# Tuning a minibinder against a plant MI domain

The target is the MI domain of MA3 domain-containing translation regulatory factor 3 from Arabidopsis thaliana.

Target sequence: RFKEDIVTIIHEYFNSDDIPELIRSLEDLGAPEYNPIFLKKLITLALDRKNHEKEMASVLLSSLHIEMFTTEDVADGFVMLLESAEDTALDILDASNELALFLARAVIDDVLAPFNLEEISS

Starting binder sequence: MELKIFVKLLEENYDELKRLTKQIRKAARENPEEFEKAYEEFEKIVKRNWKEALEIAKEIEAAEAQ

Structure prediction before any mutation:
Amino acid sequence: RFKEDIVTIIHEYFNSDDIPELIRSLEDLGAPEYNPIFLKKLITLALDRKNHEKEMASVLLSSLHIEMFTTEDVADGFVMLLESAEDTALDILDASNELALFLARAVIDDVLAPFNLEEISS
Amino acid sequence: MELKIFVKLLEENYDELKRLTKQIRKAARENPEEFEKAYEEFEKIVKRNWKEALEIAKEIEAAEAQ
């Protein structure tokens, strides 16, 4: 239901490159307590995409941080991603290598501050 | 531990990484070849920093276990 709606919203975004439409769709769901889960799903789906869609995901995250997501929402989402990657030890090196790209982009784009990273690393 | 080391390594390359993100964003709509080249360069630096952070963390953990 909610998770299926998020997947649909994300796929439509990758097809349309329409950030305002995505934001409207999230506002219509009215479930901001799930913002970290949205981030986790966005990046998880982007891992299977080409570089252009990965870039679209990073740009979207920066826009969401400005418009809807708190820095804490973003940090919590990355915690969930990193915990999921550690659950499959043999796959973690490739997955964590790719997740590092999104984490670095968030830091460079000022979506995450250094003090938020202490929360993520705990 | 590795995340703190990773961020420190990123900070050492911050100016270059920042320039690359600007190139990536500009090229994404206009120049696919420039986009791929800049994205791959950003990826190369970040993945190198991550690998270095993992190696440094392993060395510290091994030394503390001794």

All structures and outcomes here are computed predictions, not laboratory measurements.

## The binder's N-terminus and the patch around target H52

Q: What does M1->N + A28->F + Y39->F do to the starting binder, our first template?

A: The design ranks about the same, so the template stays. Binder N1 hydrogen-bonds to target S121, F28 covers target H52, E55 and M56, and F39 adds target K54 and L101. Meanwhile, binder L3 leaves target I120 and S121, and binder R25 loses a salt bridge, so gains and losses may cancel.

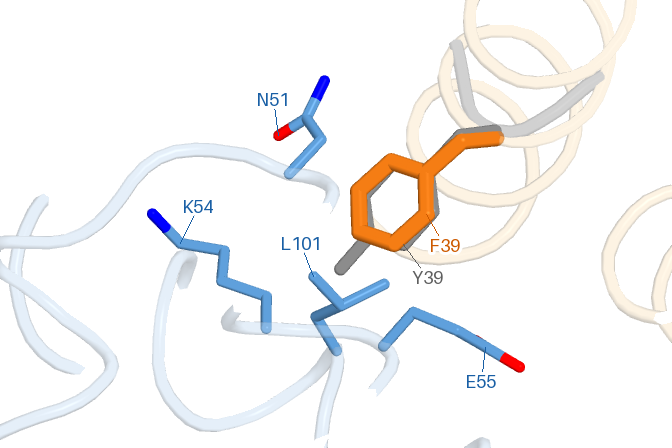
Y39->F beside target N51, K54, E55 and L101, with the old side chain gray, the new one orange and target residues blue. Throughout, dashed lines are the polar contacts of just the one model drawn; only those that persist from model to model count as bonds in the text.

Q: How does L3->I fare at the start of helix 1?

A: It ranks slightly higher and becomes the template. Isoleucine keeps leucine's contacts with target I120 and S121 and also reaches L103. Branching closer to the backbone may fit this largely hydrophobic patch a little better.

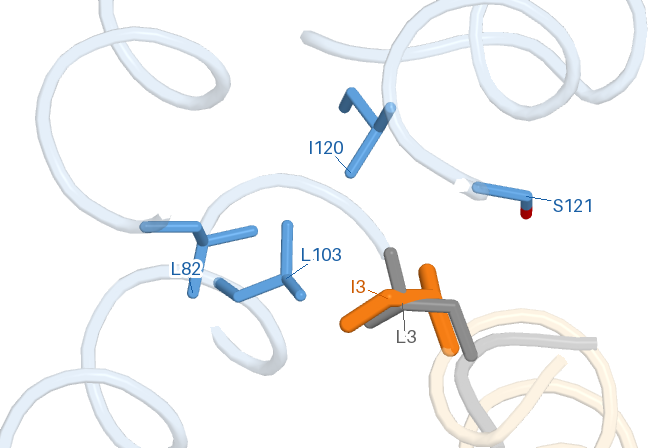
L3->I with target L82, L103, I120 and S121.

Q: What about A28->F alone, at the far end of helix 1?

A: The predicted effect is neutral, and the mutation is not kept. Alanine's backbone hydrogen bond to target H52 gives way to a ring lying against H52, E55 and M56. Elsewhere, binder W50 loses touch with target S96. Covering more surface locally need not improve the whole interface.

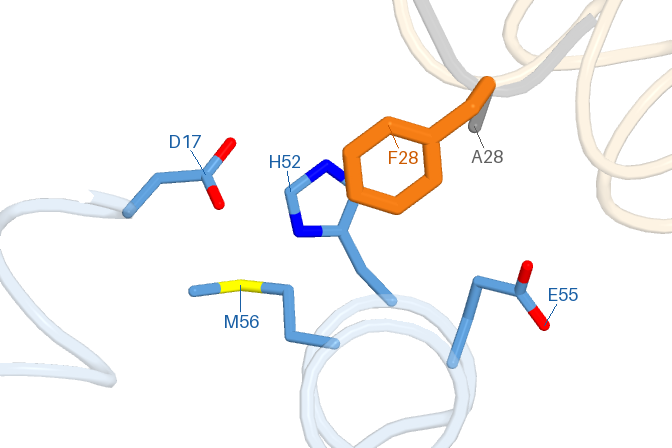
A28->F with target D17, H52, E55 and M56.

Q: What happens with A28->H + F35->K + W50->I?

A: This design underperforms in silico. Binder H28 meets target H52 and E55, but on helix 2, K35 only grazes H52 where phenylalanine lay against N51, H52 and E55. Binder I50 reaches target L93 but cannot make tryptophan's hydrogen bond to S96. Losing either aromatic side chain could be responsible.

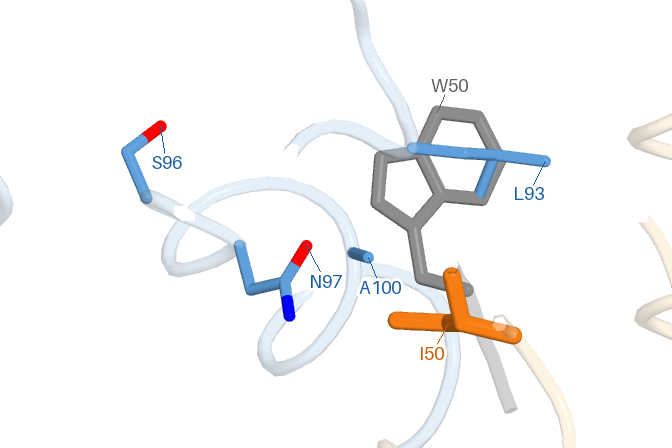
W50->I with target L93, S96, N97 and A100.

Q: Does E2->Y change the ranking?

A: Hardly, and the template stands. Binder E2 sits near target E86, another negative charge, and tyrosine replaces that pairing with a hydrogen bond. The swap looks favorable, but contacts slip elsewhere, including binder I3 with target L103, which may offset it.

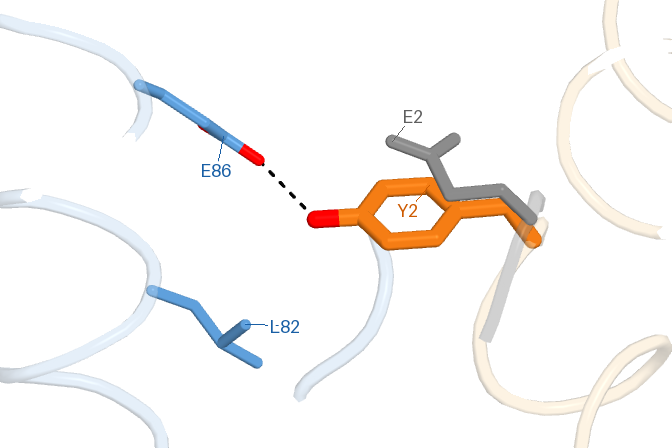
E2->Y with target L82 and E86.

Q: Where does M1->N + A28->F land?

A: It is about level with the template and is set aside. Methionine only brushes target S121, whereas asparagine hydrogen-bonds to its backbone. Binder F28 again covers target H52, E55 and M56, while contacts from binder I3 to target L103 and binder E43 to target L101 drop away.

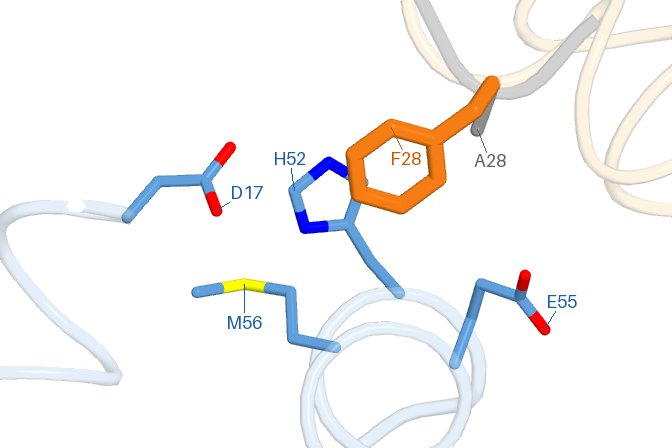
A28->F near target D17, H52, E55 and M56.

Q: And A28->F + P32->D + E43->S?

A: The predicted effect is slightly positive, and all three mutations join the template. Binder F28 now makes its ring contacts while keeping the backbone hydrogen bond to target H52, which binder D32 just reaches. Binder S43 gives up most contact with target L101 but removes a negative charge near target E98. Reduced repulsion may help, though no mutation can be credited alone.

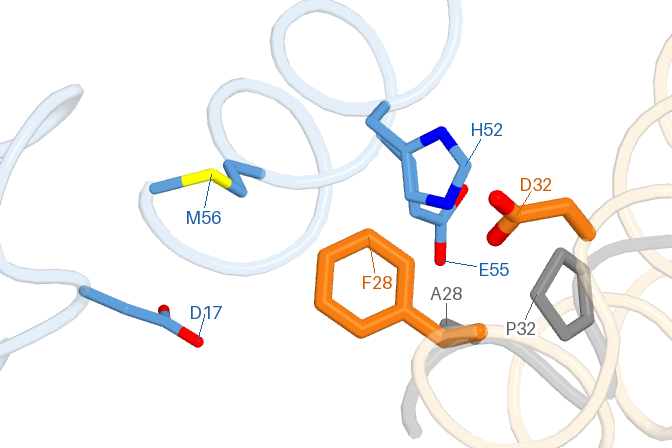
A28->F + P32->D with target D17, H52, E55 and M56.

## Along helix 1 and across to helix 2

Q: What comes of V7->G + Y39->F?

A: The pair outperforms the template in silico and is carried forward. Glycine gives up most of valine's contact with target L117, while binder I3, K4 and E11 gain target L117, E118 and P114, respectively. Glycine usually destabilizes helices, but its size may let this one settle closer. Binder F39, lacking tyrosine's hydroxyl, keeps target N51 and E55 and adds K54, so either mutation could contribute.

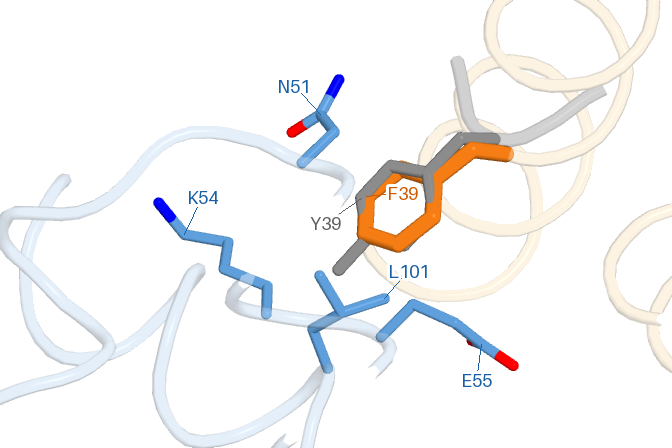
Y39->F with target N51, K54, E55 and L101.

Q: How does the new template respond to G7->I?

A: The design ranks lower, so glycine stays. Isoleucine makes fuller contact with target L117, but binder I3 loses that same residue and binder K4 loses target E118. This suggests that a bulky side chain here acts as a wedge, holding its neighbors away.

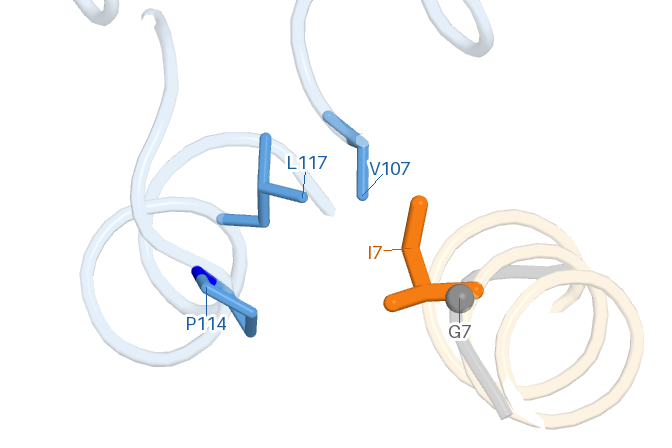
G7->I with target V107, P114 and L117.

Q: What is the effect of R25->N, late in helix 1?

A: The ranking barely moves, and arginine is retained. It forms a salt bridge with target E55 and touches V59, but also sits near the positive target R105. Asparagine makes no lasting contact, so it may remove attraction and repulsion in similar measure.

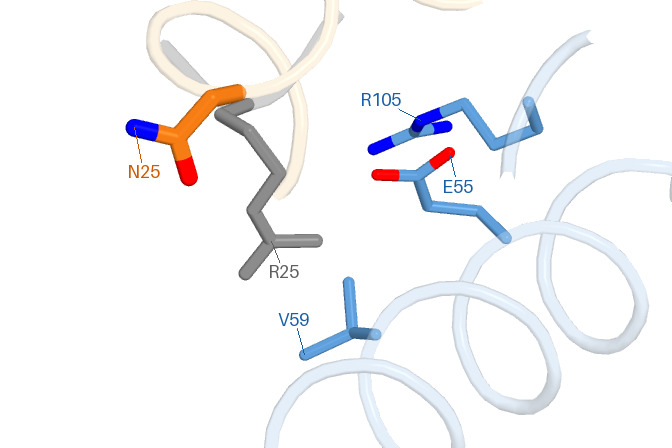
R25->N with target E55, V59 and R105.

Q: What does adding a hydroxyl through F6->Y do?

A: It is neutral in silico and is not adopted. Binder F6 rests against target A100, L103 and A104. Tyrosine keeps the first two and hydrogen-bonds to the A100 backbone, but farther along, binder Y14 loses its hydrogen bond to target D110, perhaps evening the trade.

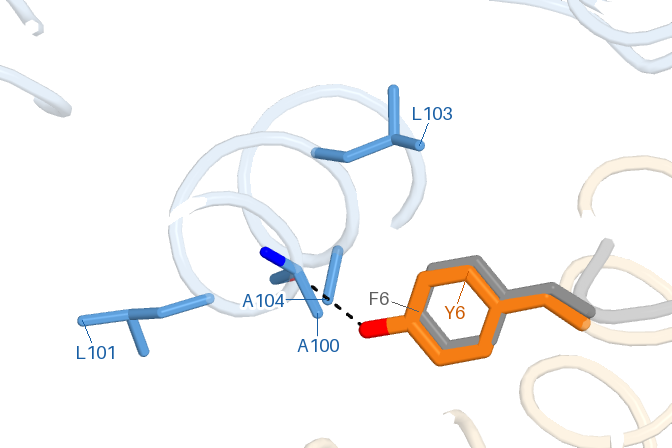
F6->Y with target A100, L101, L103 and A104.

## The aromatic side chains of both helices

Q: How does F39->Y + W50->F compare?

A: It roughly ties with the template, which stays. Binder Y39 trades target K54 for L101. Binder F50 loses tryptophan's hydrogen bond but still lies against target S96, N97 and A100, hinting that the ring may matter more than the bond.

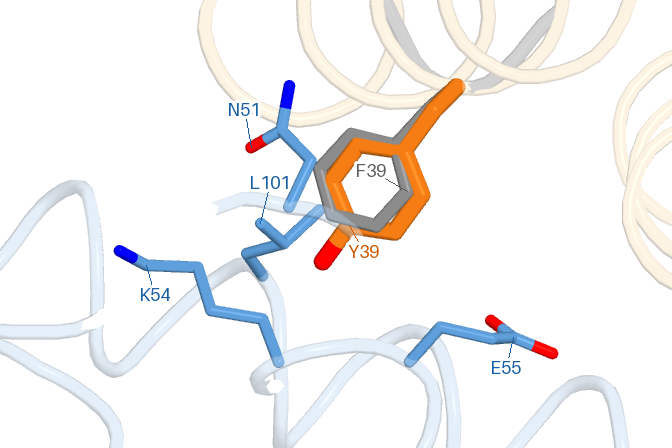
F39->Y with target N51, K54, E55 and L101.

Q: What about F35->S, early in helix 2?

A: The predicted effect is negative, so phenylalanine remains. Its ring spans target N51, H52 and E55, while serine holds no steady contact. Binder F28 also loses its backbone hydrogen bond to target H52. Although this patch is polar, it appears to favor a broad ring over a small polar group.

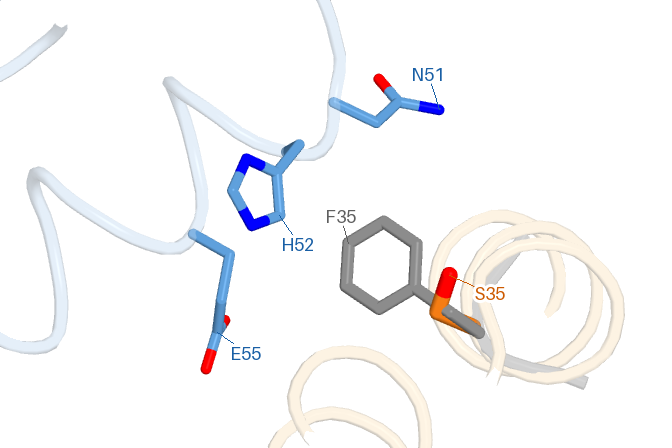
F35->S with target N51, H52 and E55.

Q: Where does Y14->K + F28->A + F39->Y rank?

A: It ranks slightly lower and is dropped. Binder Y14 leans on target I108 and hydrogen-bonds to D110, whereas lysine only skims I108. Binder A28 retains just a faint touch on target H52, and binder Y39 again swaps target K54 for L101. The rings lost at 14 and 28 are plausible causes, but their effects cannot be separated.

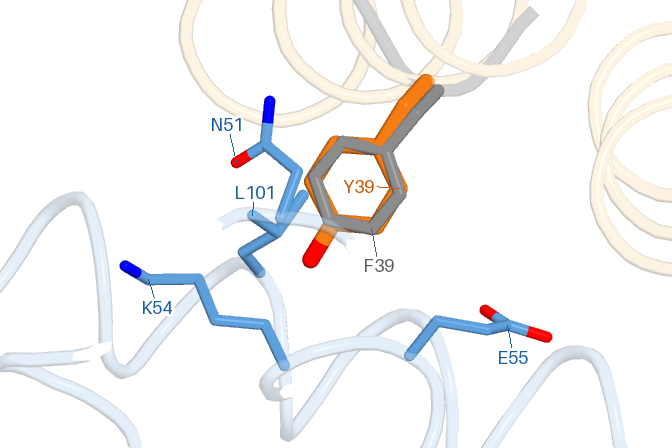
F39->Y beside target N51, K54, E55 and L101.

Q: What happens when I3->W enlarges the side chain near the N-terminus?

A: There is no appreciable change in rank, and I3 stays. Tryptophan keeps target I120 and S121, loses L117, and reaches L82, A100 and L103. Binder F6 loses target L103, so the new ring may partly be taking over a neighbor's surface.

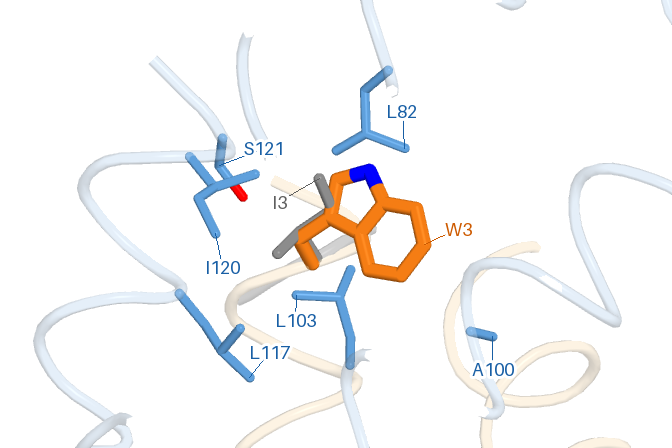
I3->W with target L82, A100, L103, L117, I120 and S121.

## Around target R105 and L101

Q: How does R25->I + F35->L perform?

A: It underperforms in silico and is not kept. Binder I25 touches target R105 but cannot form the salt bridge to E55. Binder L35 holds target H52 while losing N51 and E55. Since R25->N is tolerated and F35->S is not, the missing ring is the likelier cause, though this pair does not isolate it.

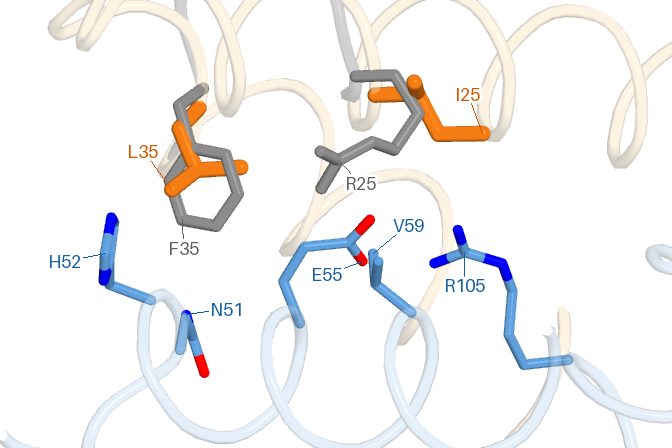
R25->I + F35->L with target N51, H52, E55, V59 and R105.

Q: What follows from F6->M + T21->I, both on helix 1?

A: The design ranks lower, leaving the template unchanged. Binder I21 keeps target R105 and adds I108. Binder M6, however, only grazes target A104, where phenylalanine covered A100, L103 and A104. A flexible chain may fill that hydrophobic surface poorly, or I21 may disturb binder Y14 and K18, which both lose hydrogen bonds to the target.

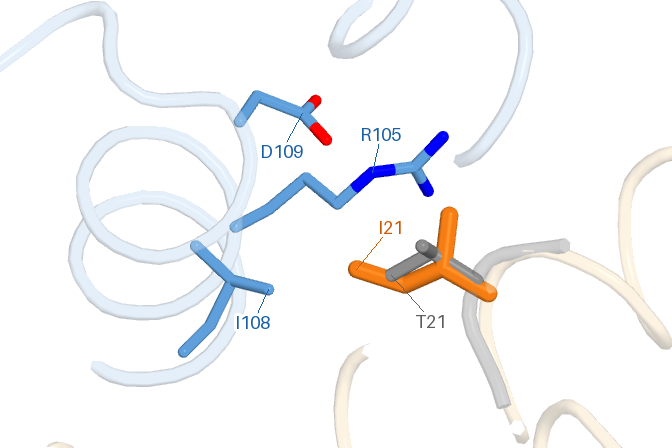
T21->I with target R105, I108 and D109.

Q: Does S43->F, midway along helix 2, make a difference?

A: The predicted effect is about neutral, and serine stays. Serine touches target L101 in this template, and phenylalanine extends to N97 and E98 as well. Binder V46 loses target L101, so the ring may mostly redistribute contact.

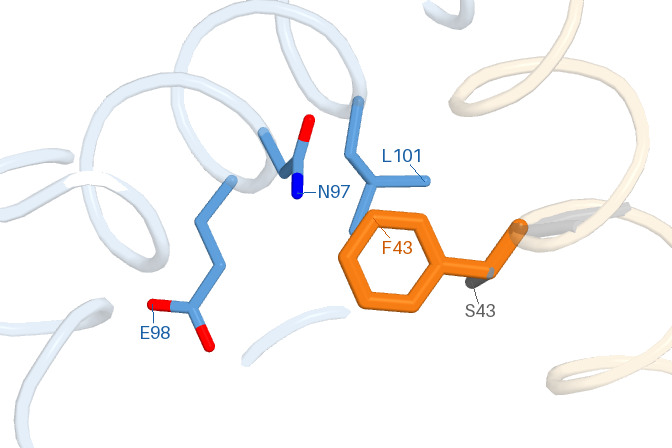
S43->F with target N97, E98 and L101.

## The whole interface

The best design carries L3->I + V7->G + A28->F + P32->D + Y39->F + E43->S. It ranks far higher than the start, and its interface is predicted with confidence.

Final binder sequence: MEIKIFGKLLEENYDELKRLTKQIRKAFRENDEEFEKAFEEFSKIVKRNWKEALEIAKEIEAAEAQ

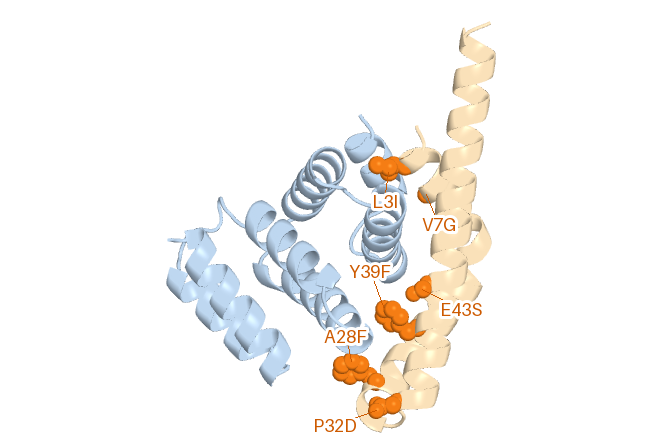
The final complex, with the target pale blue, the binder pale orange and side chains that differ from the start as orange spheres.

The predictions favor a binder that lays hydrophobic side chains along the target helix from A100 to I108, here binder F6, L10, Y14, L17, F42 and V46. Polar contacts border this strip: binder Y14 and K18 engage target D110, binder K47 pairs with target E98, and binder W50 hydrogen-bonds to target S96.

The clearest preferences are for an aromatic ring at binder position 35, against target N51, H52 and E55, and for very little bulk at position 7, opposite target L117. Position 3 slightly favors isoleucine over leucine and tolerates tryptophan. Rings at 6, 14, 28 and 50 look worth keeping, though that evidence comes from combined mutations, and adding F28 alone is neutral. Binder positions 2, 25, 39 and 43 appear more forgiving.

The models argue against replacing the ring at 35 or putting a large branched residue at 7. They also give little reason to add bulk just for extra contacts, which often come at a neighbor's expense.